User: What surface does this antibody Fv cover on its target, a fibronectin type-III domain of rat receptor-type tyrosine-protein phosphatase C?

Target: RPGKVNGMKTSRASDNSINVTCNSPYEINGPEARYILEVKSGGSLVKTFNQSTCKFVVDNLYYSTDYEFLVYFYNGEYLGDPEIKPQSTSYNS

Starting design: VH: QVKLVESGGGVVQPGRSLRLSCEASGFTLSSYDMHWVRQAPGKGLEWVAVILSKNNLKYYADSVKGRFTISRDNSKNTVFMQMDSLRAEDTAVYYCHRDYAKKYRYFDYWGQGTLVTVSS VL: DIQMTQSPSTLSASVGDRVTITCRASQFLLFKVAWYQQKPGKAPKLLIYKAKKLQSGVPSRFSGSGSETHFTLTISSLQPDDVATYYCQESTSLERTFGQGTKVEIK

Predicted starting complex, target first:
């Protein structure tokens, strides 16, 4: 199984959008590299992204709302355990 | 015995409004995300809207955004959908669903639905 | 967004035949697929969840396979009671995408 992603960061891109970035895990242990981002609100899965690079822009979010971001690494055979970061949006200015 | 009963459908002219109701029993409405899914006559299934259990956030399909409003009244164990500015393409049977959102999101119980016909 | 391409659109087979319906996703779903059966004039009924798991009360002749982008529903021995339209559905987001449906008929 691949390891957790490293250096995961979340930041506001705007009042209702959030950037998520990371680096590859130390242990990939497989032939491919894909990053899966899950976005949750109140425990509910809102959206899933699947990219070859760990650089996500999540837009069209509600203002003043708490979100949880989970990034998994998929090595072509196995999905690793996620790194998890909370990030909230700001009020609508 | 989970049960979902949809009501409030009918025949209306384009541009008019309807309010659908979904009465739930056998489970606590506030513990689940609640969805509406529709099926036009002779067509496939189309997801329409959801209201989240914990924070009441609402999400809509692009085809209905700005015209439909999902809501819930937990004291009545009932989900509503207010449908404004109705169009012919909104003609469908409307189903409501509960959603177990932790890992897998599937619609385990289906009511009989309520028919909305929009025609001039 | 995610597209779910279901094939065939119509399938005609004899009682006892093995039938296979396929659903192809435009993205990796990682088992987040359900299958529904809808008989004429009735609401859909859940058959398979998590791509492979049989819902309670569903006959064991139904089975599902797939894990990433290609998913199948198989009826090992078609029965008259299996005449219906079948839908796949992905659940990676709040918005759900259904396949177009496969109508199964008896010859």
């Amino acid at each position: 199984r691949p390891g957790k992603v490293n250096g995961m960061k979340t930041s506001r891109a705007s009042d209702n959008s959030i950037n998520v970035t990371c680096n590859s895990p130390y242990e990939i242990n497989g032939p491919e590299a894909r990053y899966i981002l899950e976005v949750k609100s109140g425990g509910s899965l809102v959206k899933t992204f699947n990219q070859s690079t760990c650089k996500f822009v999540v837009d069209n979010l509600y203002y003043s709302t708490d979100y949880e971001f989970l990034v998994y690494f998929y090595n072509g055979e196995y999905l690793g355990d996620p790194e998890i970061k909370p990030q909230s949006t700001s009020y609508n200015s | 015995q989970v049960k979902l009963v949809e009501s409030g459908g009918g025949v209306v002219q384009p541009g008019r409004s309807l309010r659908l109701s979904c009465e739930a029993s056998g489970f606590t409405l506030s513990s689940y995300d609640m969805h509406w899914v529709r099926q036009a006559p002779g067509k496939g299934l189309e997801w329409v809207a959801v209201i989240l259990s914990k924070n009441n956030l609402k999400y809509y399909a692009d085809s209905v955004k700005g015209r439909f409003t999902i809501s819930r009244d937990n004291s009545k164990n009932t989900v509503f959908m207010q449908m404004d500015s109705l169009r012919a393409e909104d003609t469908a049977v409307y189903y409501c669903h509960r959603d177990y959102a932790k890992k897998y999101r599937y619609f385990d119980y289906w009511g009989q639905g309520t028919l909305v016909t929009v025609s001039s | 967004d995610i597209q779910m391409t279901q094939s065939p659109s119509t399938l005609s087979a004899s009682v006892g035949d093995r039938v296979t319906i396929t659903c192809r996703a435009s993205q990796f779903l990682l088992f987040k697929v359900a299958w529904y059966q809808q008989k004429p004039g009735k609401a859909p009924k859940l058959l398979i969840y998590k791509a492979k798991k049989l819902q309670s009360g569903v006959p064991s002749r139904f089975s599902g396979s797939g894990s990433e982008t290609h998913f199948t529903l198989t009826i090992s021995s078609l029965q008259p009671d299996d005449v219906a339209t079948y839908y796949c559905q992905e659940s990676t987001s709040l918005e759900r995408t259904f396949g177009q449906g496969t109508k199964v008929e008896i010859k």

Model: It covers the target strand from S44 to T48, with each chain numbered sequentially. The heavy-chain loops meet target S41, G42, S44 and Y62, while the light-chain loops reach target E38, V46, T48, Y74 and L79. Every structure and binding outcome here is computed, not measured.

User: The first candidate pairs heavy-chain L52Q with light-chain L30R. The leucines rest against target S44 and L79, respectively. Is it an upgrade?

Model: No, it is predicted to be a large downgrade, so the starting design remains the current lead. No reliable pose emerges. Making two nonpolar contacts polar may be the cost, but their effects cannot be separated.

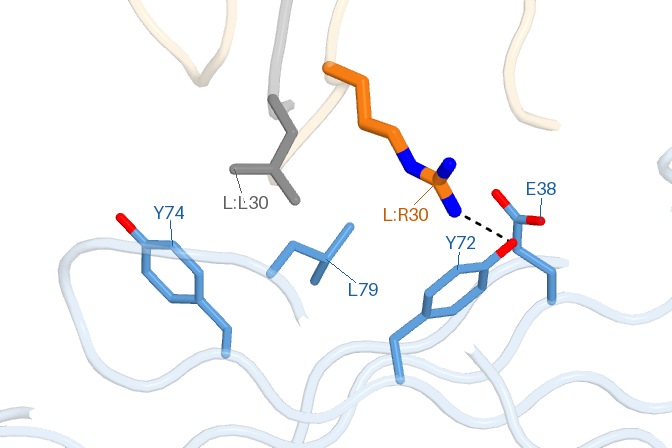
Light-chain L30R near target E38, Y72, Y74 and L79, with the old side chain gray, the new one orange and target residues blue. Here and below, any dashes link polar atoms that lie close in one sampled model; the discussion ignores those that don't recur across predictions.

User: Light-chain S93 grazes target L45 through T48, while light-chain L94 lies against L45 and V46 and shares a backbone hydrogen bond with V46. Would S93F with L94Y be worth keeping?

Model: No, predicted binding declines sharply. The antibody cannot be placed with confidence; two aromatic rings may be too bulky so near the strand.

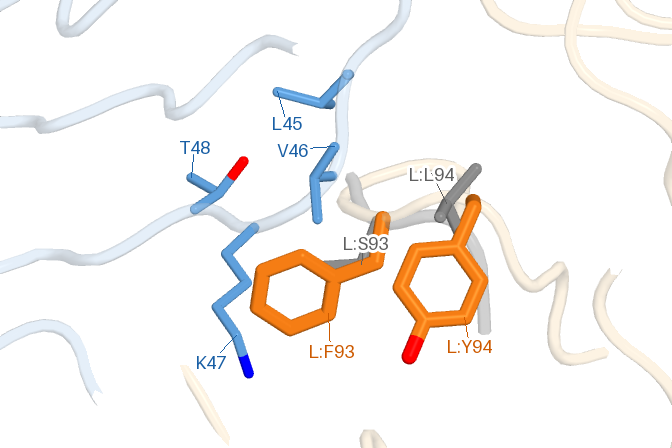
Light-chain S93F and L94Y beside target L45 through T48.

User: Light-chain S91 only brushes target L45, and light-chain S93 skims the same strand. Does S91F with S93I outperform the current lead?

Model: No, it is predicted to underperform. Both new side chains remain marginal contacts. Light-chain K32 gains packing with target L45, but light-chain T92 trades its backbone hydrogen bond to target T48 for packing, which may explain the decline.

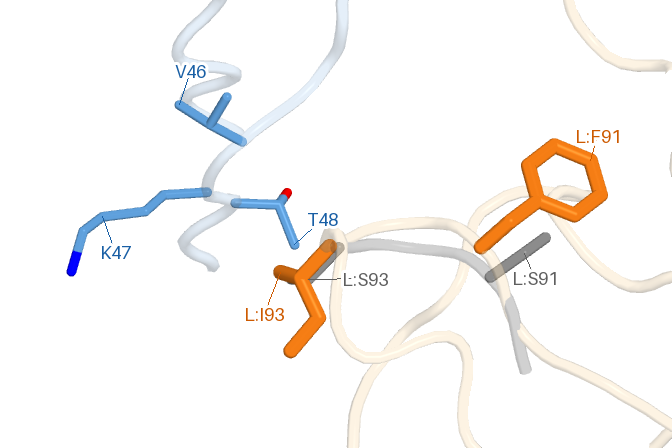
Light-chain S91F and S93I with target V46, K47 and T48.

User: Light-chain T92 holds target T48 through that backbone hydrogen bond. Does T92F make the antibody stick better?

Model: Yes, predicted binding improves, and this becomes the current lead. F92 keeps the bond and lays its ring against target I36, T48 and N50, probably burying more surface. That apparently outweighs light-chain L94 losing target L45, which heavy-chain R105 now leans on, and light-chain E68 nearing the like-charged target E32.

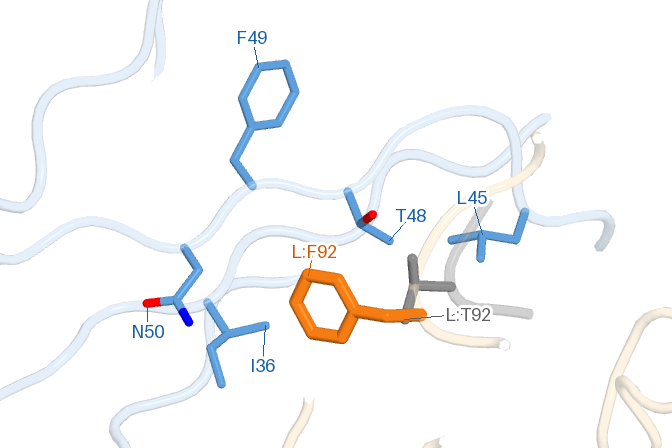
Light-chain T92F among target I36, T48 and N50.

User: Light-chain S93 now grazes target T48, and light-chain L94 rests on target V46. Which way does affinity move with S93D and L94A?

Model: Upward, in the prediction, so both join the current lead. D93 lies against target K47, forms a salt bridge with it and hydrogen-bonds to the T48 backbone. A94 touches target V46 and pairs with it backbone to backbone. Light-chain F28 and F92 lose contact with target R34 and I36, respectively. An acid beside a small residue plausibly fits this strand better, though neither earns the credit alone.

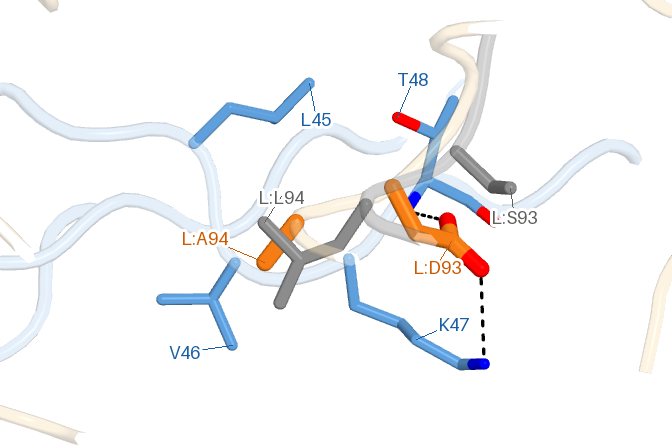
Light-chain S93D and L94A along target L45 through T48.

User: Heavy-chain N55 hydrogen-bonds to target S41, and light-chain S91 brushes target L45. Is N55Y with S91Y an upgrade?

Model: Yes, a predicted upgrade, and both are carried forward. Y55 settles against target S41 and G42, while Y91 still hardly reaches L45. Light-chain K32 gains contact with target T48, and light-chain D93 loses its salt bridge. The added packing may help, but either substitution could be responsible.

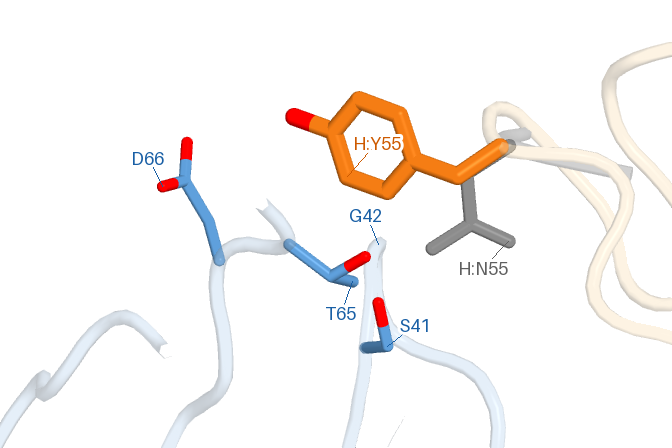
Heavy-chain N55Y near target S41, G42, T65 and D66.

User: Heavy-chain L52 touches target S44, and light-chain F28 covers target I36, N50 and Y74. Would L52I with F28L be worth adopting?

Model: No, modelled binding falls steeply. I52 still meets S44, but L28 only skims N50 and Y74. Heavy-chain S53 loses a hydrogen bond to target S44, and heavy-chain Y55 shifts from target S41 and G42 to T65 and D66. Both the lost ring and the altered branching could contribute.

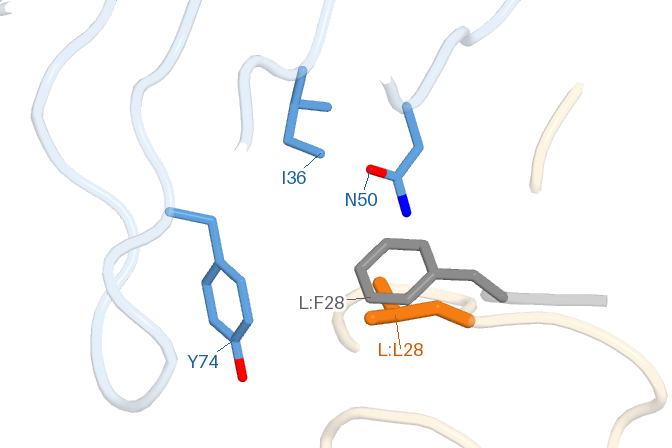
Light-chain F28L facing target I36, N50 and Y74.

User: Light-chain K32 forms a salt bridge with target E38 and leans on T48. Is it correct that K32I outperforms the current lead?

Model: No, it is predicted to underperform by a wide margin. I32 makes no lasting target contact. Isoleucine lacks lysine's reach and charge, so this lone substitution suggests the salt bridge matters greatly.

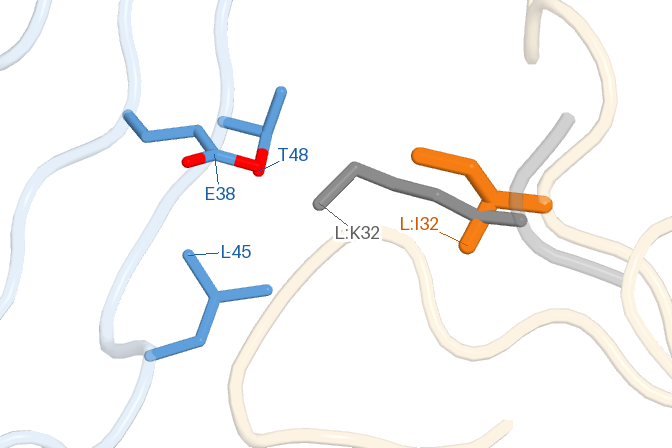
Light-chain K32I with target E38, L45 and T48.

User: Light-chain Y91 has only a glancing contact with target L45. Does Y91F tighten binding?

Model: No, predicted binding stays roughly where it is, and Y91 remains. F91 makes the same faint contact, so the hydroxyl seems dispensable.

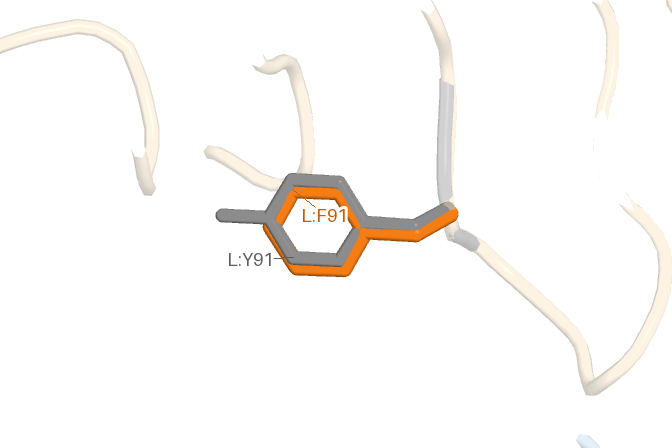
Light-chain Y91F, with no target residue close enough to draw.

User: Heavy-chain D33 hydrogen-bonds to target S44, and heavy-chain Y59 sits against target Y62. Where does affinity go with D33N and Y59H?

Model: Far downward, by the prediction. N33 keeps the bond, but H59 has no steady contact. Heavy-chain Y55 swaps target G42 for T65, heavy-chain L57 loses T65, and light-chain K32 loses target T48. Losing the Y62 contact is a plausible cause, although removing the aspartate's charge may also matter.

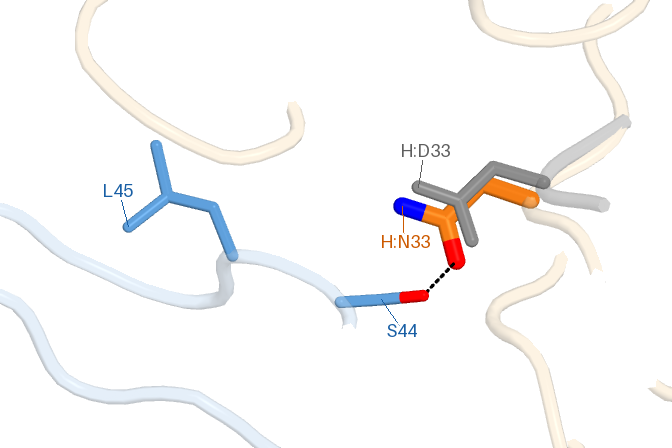
Heavy-chain D33N beside target S44 and L45.

User: Light-chain F92 rests on target T48, light-chain D93 rests on K47, and both hydrogen-bond with T48. Is F92S with D93S an upgrade?

Model: No, a large predicted downgrade. The pose shifts: S92 makes a backbone hydrogen bond to target K40, while S93 touches target L45 and bonds to its backbone. Heavy-chain S53 and Y55 lose contacts too. The ring and the acid together probably hold the loop in register.

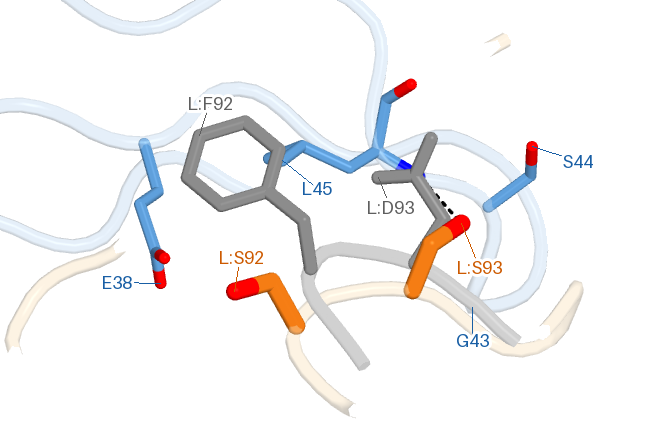
Light-chain F92S and D93S near target E38, G43, S44 and L45, with the old binder laid onto the new pose.

User: Heavy-chain K102 hydrogen-bonds to the backbone of target G42. Would K102L be worth keeping?

Model: Not especially; computed binding barely changes, and K102 stays. L102 merely brushes target S44, suggesting the lost bond contributes little.

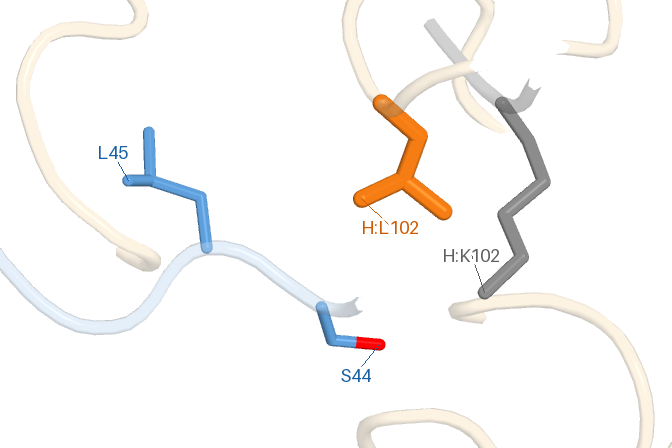
Heavy-chain K102L near target S44 and L45, with the old binder laid onto the new pose.

User: Heavy-chain Y55 lies over target S41 and G42. Does Y55F outperform the current lead?

Model: No, predicted performance is on par. F55 covers the same residues, so this hydroxyl also appears unnecessary.

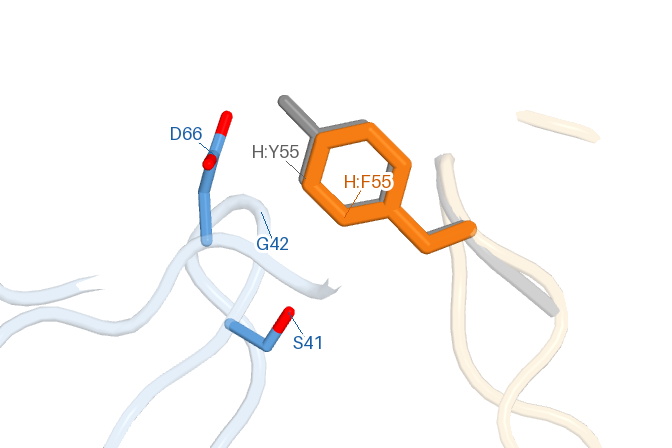
Heavy-chain Y55F with target S41, G42 and D66.

User: Does heavy-chain Y55T, which removes that ring from target S41 and G42, make the antibody stick better?

Model: No, binding is expected to stay about level, and Y55 is retained. T55 still touches S41, although neither it nor heavy-chain K54 now lies against G42. The position apparently does not require a ring.

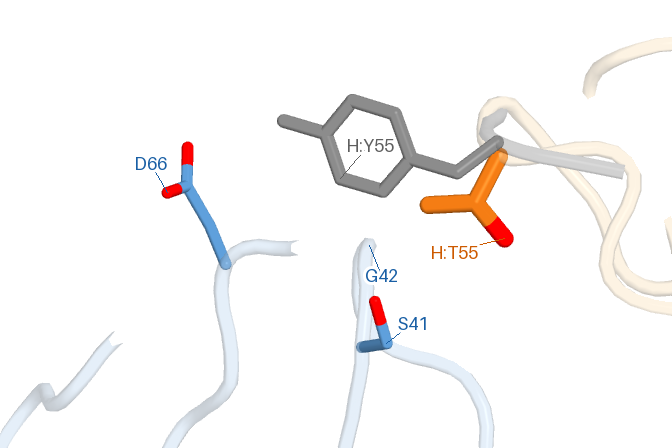
Heavy-chain Y55T with target S41, G42 and D66.

User: Heavy-chain L52 rests on target S44, while light-chain F31 has no stable target contact. Which direction does affinity take with L52W and F31Q?

Model: Steeply downward in the prediction, with no dependable pose to explain why. Tryptophan may crowd S44, or F31 may support its own loop.

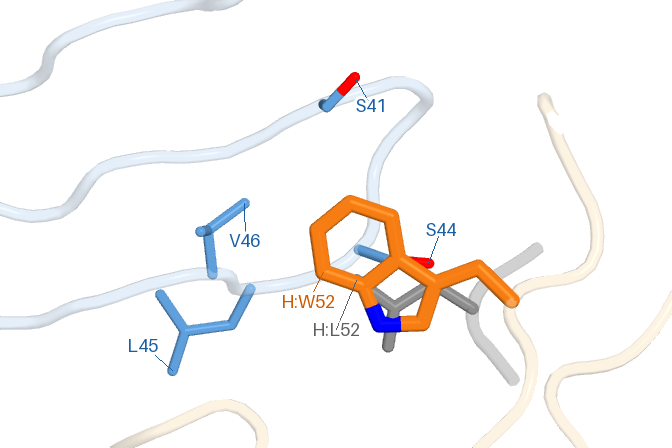
Heavy-chain L52W near target S41, S44, L45 and V46.

User: Light-chain D93 contacts target K47 and hydrogen-bonds to the T48 backbone. Is D93L an upgrade?

Model: No, it is a large predicted downgrade, and no convincing pose remains. Leucine's side chain can neither form that bond nor complement the lysine's charge, which likely makes it a poor fit.

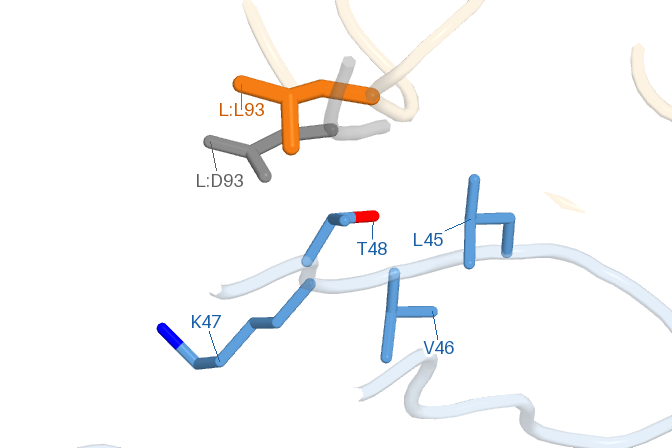
Light-chain D93L beside target L45 through T48.

User: Which design comes out best overall?

Model: The one carrying heavy-chain N55Y and light-chain S91Y, T92F, S93D and L94A. It is predicted to bind far better than the start, with a confidently modelled interface.

Final design: VH: QVKLVESGGGVVQPGRSLRLSCEASGFTLSSYDMHWVRQAPGKGLEWVAVILSKYNLKYYADSVKGRFTISRDNSKNTVFMQMDSLRAEDTAVYYCHRDYAKKYRYFDYWGQGTLVTVSS VL: DIQMTQSPSTLSASVGDRVTITCRASQFLLFKVAWYQQKPGKAPKLLIYKAKKLQSGVPSRFSGSGSETHFTLTISSLQPDDVATYYCQEYFDAERTFGQGTKVEIK

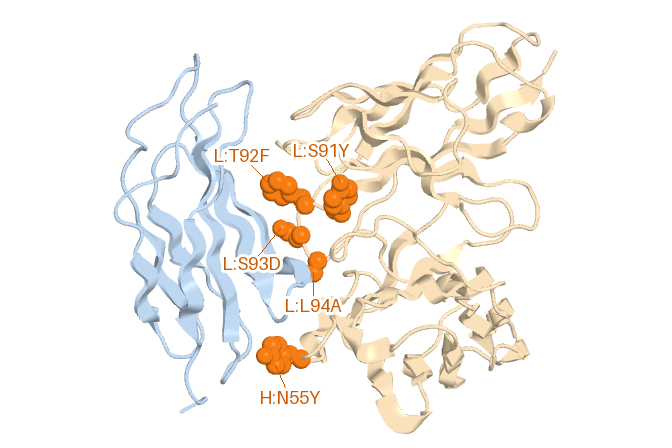
The whole final complex, with the target pale blue, the binder pale orange and side chains that differ from the start as orange spheres.

User: What does this target want from a binder?

Model: The predictions favor a light-chain loop hydrogen-bonded along target V46 to T48, with an aromatic at 92, aspartate at 93 and, alongside it, a small residue at 94. They also favor a long, positive side chain at light-chain 32, facing target E38. Single substitutions support K32, F92 and D93 most directly.

Paired substitutions suggest, less firmly, keeping the rings of light-chain F28 by target Y74 and heavy-chain Y59 by target Y62, along with light-chain L30 by target L79 and heavy-chain D33 and L52 by target S44. Heavy-chain 55 and 102 tolerate some variety, and light-chain 91 accepts either tyrosine or phenylalanine.

The predictions disfavor bulky hydrophobic residues at light-chain 93, losing the salt bridge to target E38, and changes that break the hydrogen bonds to target T48.